# Substitutions in an antibody Fv against a GIY-YIG domain-containing protein

The target is a GIY-YIG domain-containing protein from Fusobacterium.

Target sequence: MKYYVYFLRCEDDSIYIGISRNVEKRFQEHLEKKGAKYTKSHPVTKILFSMACESKSEALKLEYFFKSWTKKQKEKFLQKASEEWGRSLYQRKKWEAKEERKKYKKRIDRFSIL

Starting Fv, with the heavy and light chains each numbered sequentially: VH: QVQLVQSGAEVKKPGSSVKVSCKASGGSISKMGFSWVRQAPGQGLEWMGWISTRFWADNYAQKFQGRVIITADESSNTAYMELNSLKSEDTAVYYCAKDLDDDPSSLASPVEGIMGIWGQGTMVTVSS VL: DIVLTQTPLSLPVSLGDQASISCRSSQSLLGRDGDTYLHWYLQKPGQSPKLLIYKVSNRYSGVPDRFSGSGSGTDFTLKISRVEAEDLGVYFCSQSFNVRVPTFGAGTKLELK

Predicted complex (target, then binder):
Amino acid sequence: MKYYVYFLRCEDDSIYIGISRNVEKRFQEHLEKKGAKYTKSHPVTKILFSMACESKSEALKLEYFFKSWTKKQKEKFLQKASEEWGRSLYQRKKWEAKEERKKYKKRIDRFSIL
Amino acid sequence: QVQLVQSGAEVKKPGSSVKVSCKASGGSISKMGFSWVRQAPGQGLEWMGWISTRFWADNYAQKFQGRVIITADESSNTAYMELNSLKSEDTAVYYCAKDLDDDPSSLASPVEGIMGIWGQGTMVTVSS
Amino acid sequence: DIVLTQTPLSLPVSLGDQASISCRSSQSLLGRDGDTYLHWYLQKPGQSPKLLIYKVSNRYSGVPDRFSGSGSGTDFTLKISRVEAEDLGVYFCSQSFNVRVPTFGAGTKLELK
């Protein structure tokens, strides 16, 4: 089972960063204020970004790295990832639609922007 | 296998700027993290900043904030450090260093601040 | 900033001696991932620094096994079991626990008596 590092938007416009094996389930826990201490007092609104990791150790290293960033650095990263990931996903979906007329193959990408 | 070759020595006047280059071979800089470290004559090592091209991020030591710009040019496979408003105390050897990559197959390795491969250094002398 | 204090600043030796260099950190260098972010570099005369040991005790590629690192928390040691001429130079400890502000110790000069 893979670990993910993820970014959440909070109502006060802050960004929360965490790791989980199931980002969607963890996000629901945050919405119900059953997540982290920070998100109990800073309600979450949406998932900004998630990224699959090879191990828990990799996820913890990335969490620490991203948490060391200023908010400006986090926002710059999210914008760049959205641009690069969005273009890559669009081309992949266009290719998959073309291949679907012949046969079908689908794979969830490592990087996702929700 | 990655090698870093830096630009040659420079002599500068106070108030001017210097831009040191660091050309990589044996790998693409788009997958590398780089630090810049300087050493004044007879002194220890001083970290200046790093760049991570993979994550579109950079960071600078507070001492250099506003005077240093670290960049990378993927087309020339070269990293750069520019130091502005030079003073005599900026006289030092300037090193570029590649961050250690524990898992080269990983798409998401962060900068860990462990300088595994170093350039040969560039002497910058600031004098009247 | 995290301060690293090296002792001694100068270490005179004879070839074949065992050498021991201390590095003390102003705070713990243990990360949430279980790794401790204390590293050792050697700068030989006229050369660039070279990585010797990373994360306390891991020898970098090509580093002889006469070099060993140990320690935890705030107190760390680099040992050389039998000093050779190629080991002479300045040893720096470094921390990257705070990746935004990596720092170096002042250095320990290993030199012949």

Every structure and binding outcome here is a computed prediction, not a measurement.

## Heavy CDR-H2 and CDR-H3

Is the heavy W56A variant predicted to bind more tightly or more loosely than the starting design? Far more loosely. In CDR-H2, heavy W56 lies against target F77, K80, A81 and E84, a helical patch where its broad indole can cover both hydrophobic groups and the carbon stems of charged side chains. Alanine leaves only a methyl group, and the variant cannot be placed on the target with confidence, probably because that cover is gone. The starting design remains the template, meaning the best design so far, on which each new variant is built.

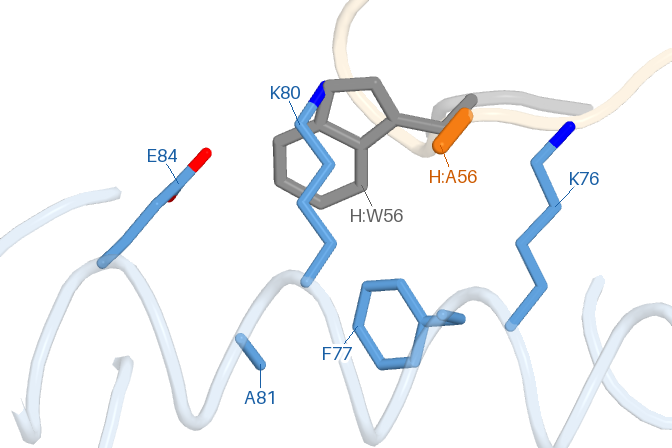
Heavy W56A, with the old side chain in gray, the new one in orange, and target K76, F77, K80, A81 and E84 in blue. Here and below, any dashes link polar atoms that lie close in one sampled model; some don't hold up in repeat predictions, and the text doesn't count them.

Are heavy W50Y and W56Y together expected to increase affinity? No; a large decrease is expected, and the template is unchanged. Heavy W50 rests on target F65, while heavy W56 covers the patch around target F77. With tyrosine at both CDR-H2 positions, no reliable binding arrangement emerges. Tyrosine is aromatic but smaller, with a polar tip, so it may fill these sites poorly, though the loss cannot be divided between the two substitutions.

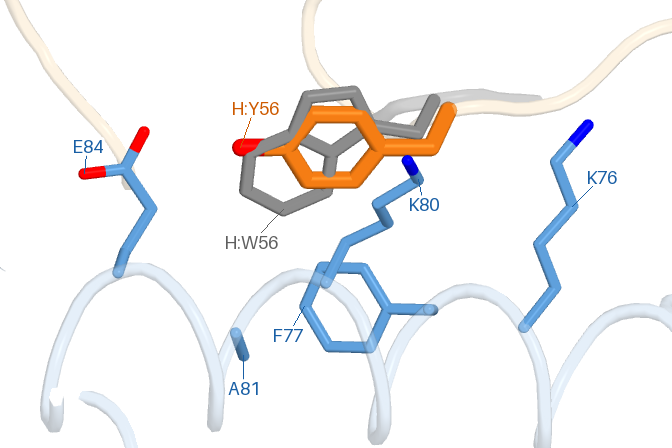
Heavy W56Y beside target K76, F77, K80, A81 and E84.

If the budget covers only variants predicted to improve binding, does heavy D102E with heavy L107P qualify? It qualifies; predicted binding goes up, and both substitutions enter the template. In CDR-H3, heavy position 102 has no lasting target contact with either acid. Heavy L107 only grazes target R110 and F111, and the proline makes no steady contact, while heavy P110 loses its packing against target L62 and F65. These contacts do not explain the gain. Proline might stiffen the loop in a useful shape, but neither substitution is tested alone.

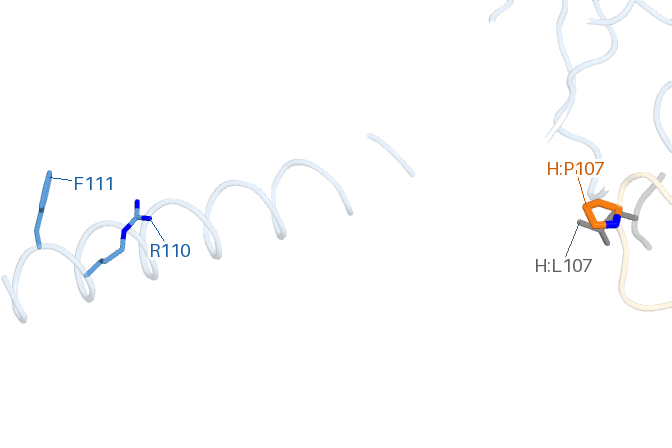
Heavy L107P with target R110 and F111.

Does combining heavy D58S and light F97M give tighter or looser modelled binding than the template? Much looser, so neither is kept. Heavy D58 in CDR-H2 makes a backbone hydrogen bond with target Q73, and light F97 in CDR-L3 makes one with target Y64. The variant's position on the target is too uncertain to read new contacts from. Backbone bonds can in principle survive a change of side chain, so one or both original residues may help to shape their loops.

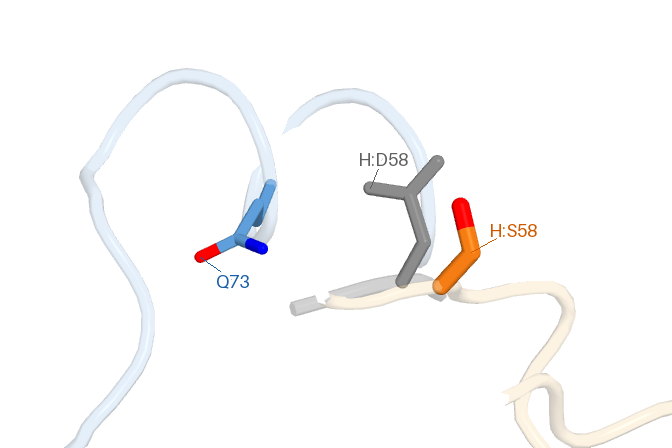
Heavy D58S with target Q73.

Should heavy W56R with heavy S109N be expected to raise affinity? No; a steep fall is predicted, and the template stands. Heavy W56 covers target F77, K80, A81 and E84, whereas heavy S109 in CDR-H3 merely brushes target L62. The variant finds no convincing fit. Putting a flexible, charged arginine in place of the indole is the likelier cause, given the result for heavy W56A, although the asparagine may contribute.

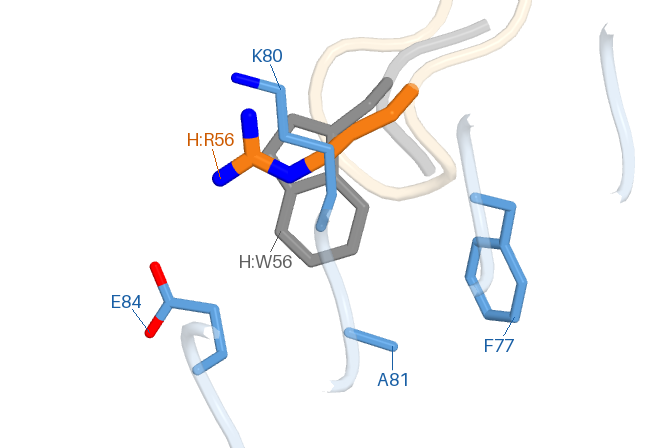
Heavy W56R, laid onto the earlier design's pose, with target F77, K80, A81 and E84.

## Light CDR-L1 and the loops along the target's K61 helix

Do heavy A108Y, heavy E112R and light D33Y together earn a place in a budget reserved for improvements? They don't; predicted binding drops sharply, and all three are discarded. In the template, heavy A108 touches target M51, heavy E112 packs against target K61 and forms a salt bridge with it, and light D33 sits against target S57 and K61. The variant yields no trustworthy complex. Arginine would bring a positive charge to the target lysine just as two neighboring acids disappear, and either tyrosine could crowd its site. Any of these effects could be responsible.

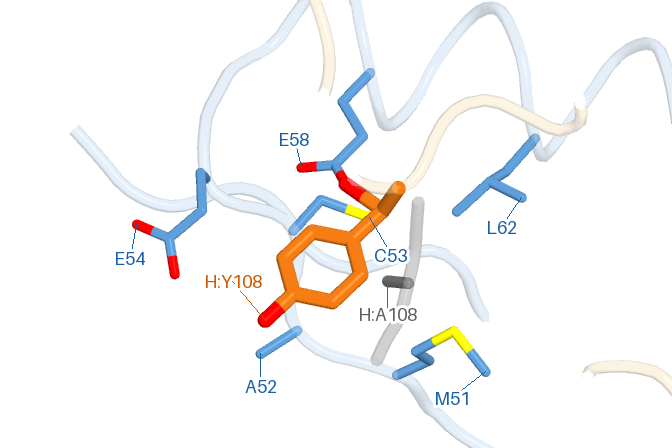
Heavy A108Y among target M51, A52, C53, E54, E58 and L62.

Is the light G31R variant predicted to hold the target more tightly or more loosely than the template does? More tightly, and it becomes the template. The glycine in CDR-L1 has no steady contact, but the arginine reaches target Y64 and packs against it. Light V99 also gains contact with target F65. Arginine's long stem and flat guanidinium group suit an aromatic ring, so the gain plausibly comes from extending the interface over the target tyrosine.

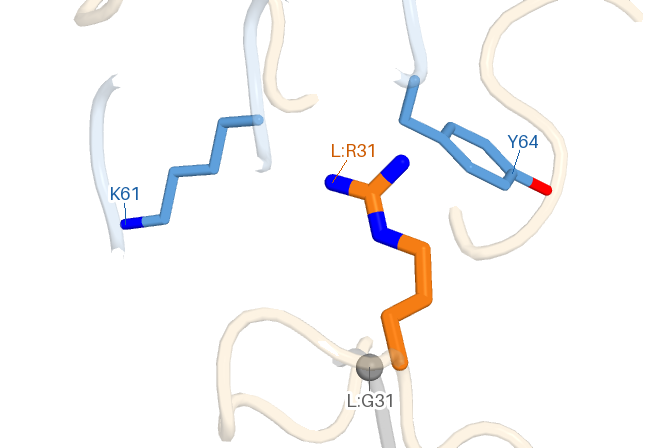
Light G31R with target K61 and Y64.

Is higher affinity expected from heavy F55W, heavy E112A and light D35E together? No; a decrease is expected, and the template stays. Heavy F55 in CDR-H2 nestles among target L62, F65, F66, W69 and F77, and tryptophan keeps all of these while adding target M51. However, heavy E112 and light D35 each give up a salt bridge to target K61: the alanine has no steady contact, and the longer glutamate only skims the lysine. Light V99 also comes off target F65. Lost charge pairing is a reasonable explanation, while the tryptophan's own effect remains unknown.

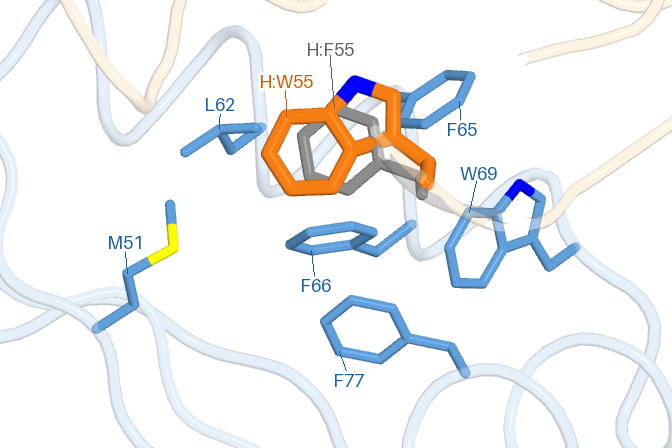
Heavy F55W among target M51, L62, F65, F66, W69 and F77.

With room only for predicted gains, does heavy F55I with light D35V make the cut? It doesn't; computed binding falls a long way, and the pair is dropped. The template has heavy F55 in its largely aromatic target pocket and light D35 paired with target K61, whereas the variant cannot be reliably positioned. Branched isoleucine may fit the pocket less well than a flat ring, and valine cannot form a salt bridge. This variant does not separate the two effects.

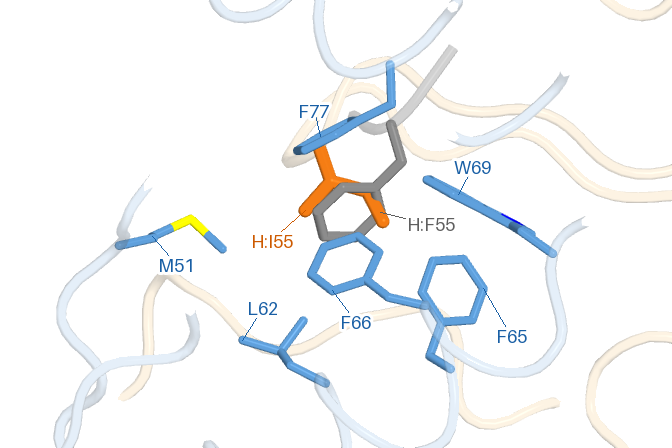
Heavy F55I among target M51, L62, F65, F66, W69 and F77.

Do light D33E and R100G together tighten or loosen predicted binding? Neither; the variant is predicted to bind about as well, and the template is retained. Light D33 makes a backbone hydrogen bond with target S57 and lies against target L60 and K61. Glutamate packs against all three without that bond. In CDR-L3, light R100 rests on target S68 and hydrogen-bonds to its backbone and to target Q73, all of which glycine gives up. These polar contacts may be worth little in competition with water, or the two substitutions may offset each other.

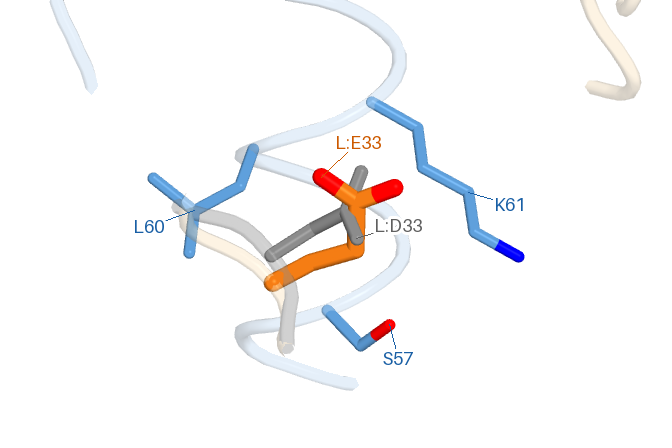
Light D33E with target S57, L60 and K61.

## The CDR3 loops and heavy CDR-H2

Are heavy D101V, D103N and G113Q expected to increase affinity? Yes, an increase is expected, and all three join the template. None of the original CDR-H3 residues holds a steady target contact, and afterwards only heavy N103 makes a glancing one, with target E54. Nearby, heavy A108 gains packing against target C53. Removing two negative charges from a loop that approaches target E54 and E58 may ease repulsion or let the loop settle differently, but the credit belongs to the group.

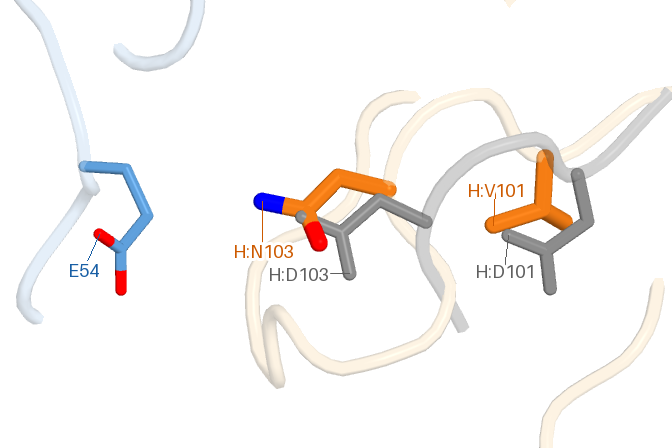
Heavy D103N and D101V with target E54.

Does light N98I qualify for a budget limited to improvements? It doesn't; predicted binding is flat, so the template keeps its asparagine. Light N98 in CDR-L3 hardly reaches target Y64, whereas isoleucine packs against target K61, Y64 and F65. The heavy chain's contacts shift too: heavy F55 gains target M51, and heavy P107 gains target M51 and L62. In exchange, heavy D58 loses its backbone hydrogen bond with target Q73, and heavy A108 leaves target M51 and C53. The gains and losses appear to cancel.

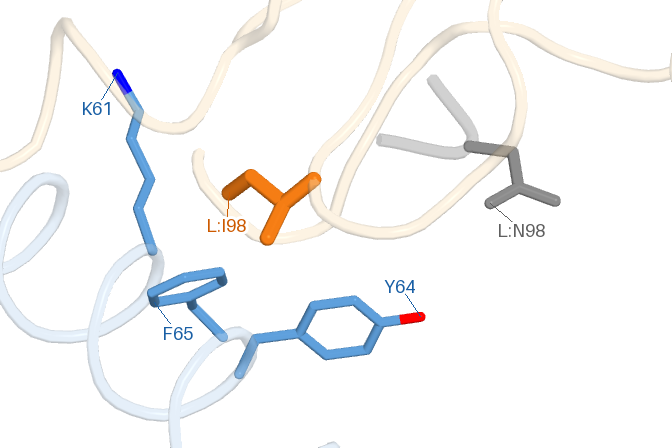
Light N98I, with the old binder laid onto the new pose, beside target K61, Y64 and F65.

Would heavy W56K bind more tightly or more loosely than the template, by prediction? Far more loosely, and it is set aside. Here heavy W56 makes a backbone hydrogen bond with target K76 as well as covering target F77, K80, A81 and E84. With lysine, no dependable bound structure is found. Lysine could in principle pair with target E84, but it lacks the indole's broad face and would sit near two target lysines. The loss of that face is shared by every substitution tried here and is the simplest explanation.

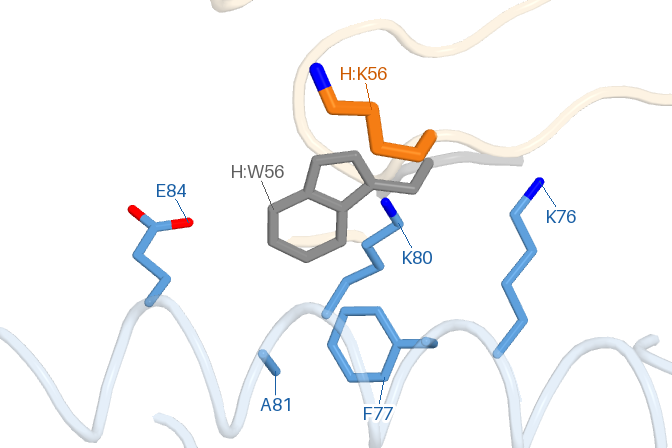
Heavy W56K, laid onto the earlier design's pose, with target K76, F77, K80, A81 and E84.

Is heavy A108L expected to improve affinity? No; little change is expected, and the template keeps alanine. Heavy A108 touches target M51 and C53. Leucine retains the former and trades the latter for target L62, while light V99 loses contact with target F65. The site seems to accept a larger aliphatic side chain by rearranging its contacts, without a net benefit.

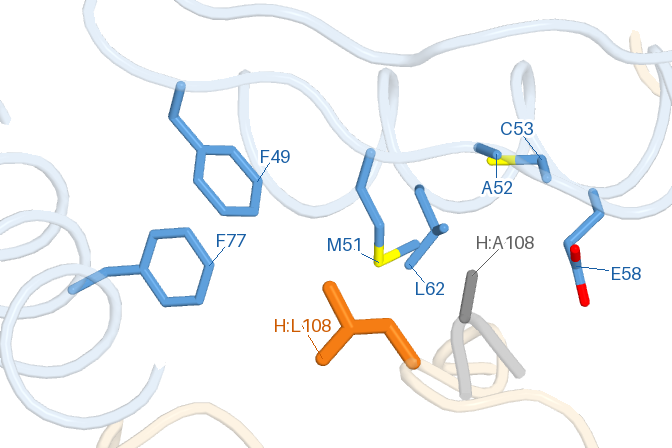
Heavy A108L among target F49, M51, A52, C53, E58, L62 and F77.

## The whole interface

The best design carries heavy D101V, D102E, D103N, L107P and G113Q, together with light G31R. It is predicted to bind far better than the starting design, and its interface is modelled with moderate confidence.

Final sequence: VH: QVQLVQSGAEVKKPGSSVKVSCKASGGSISKMGFSWVRQAPGQGLEWMGWISTRFWADNYAQKFQGRVIITADESSNTAYMELNSLKSEDTAVYYCAKDLVENPSSPASPVEQIMGIWGQGTMVTVSS VL: DIVLTQTPLSLPVSLGDQASISCRSSQSLLRRDGDTYLHWYLQKPGQSPKLLIYKVSNRYSGVPDRFSGSGSGTDFTLKISRVEAEDLGVYFCSQSFNVRVPTFGAGTKLELK

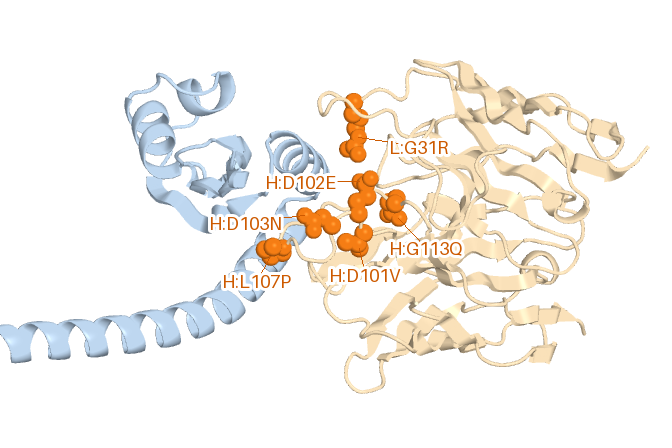
The final complex, with the target in pale blue, the binder in pale orange and the side chains that differ from the start as orange spheres.

The predictions favor large aromatic side chains in CDR-H2 against the target's hydrophobic helical surface. The clearest case is heavy W56 over target F77, K80, A81 and E84: alanine or lysine alone is predicted to be very costly, and variants containing tyrosine or arginine also fare far worse. Heavy F55 in the neighboring pocket and heavy W50 on target F65 are also worth keeping, as are heavy D58 and light F97, although the evidence for these comes only from combined substitutions.

Around target K61, the predictions favor the acids heavy E112 and light D35, since every variant that alters either one does worse, always alongside other changes. They also favor arginine at light 31, against target Y64, and a less acidic CDR-H3 that includes proline at heavy 107. Alanine suffices at heavy 108, and extra hydrophobic bulk there or at light 98 brings no predicted gain. The computed outcomes argue against shrinking the aromatic core or stripping target K61 of its partners, and for seeking gains at loop positions that make little contact to begin with.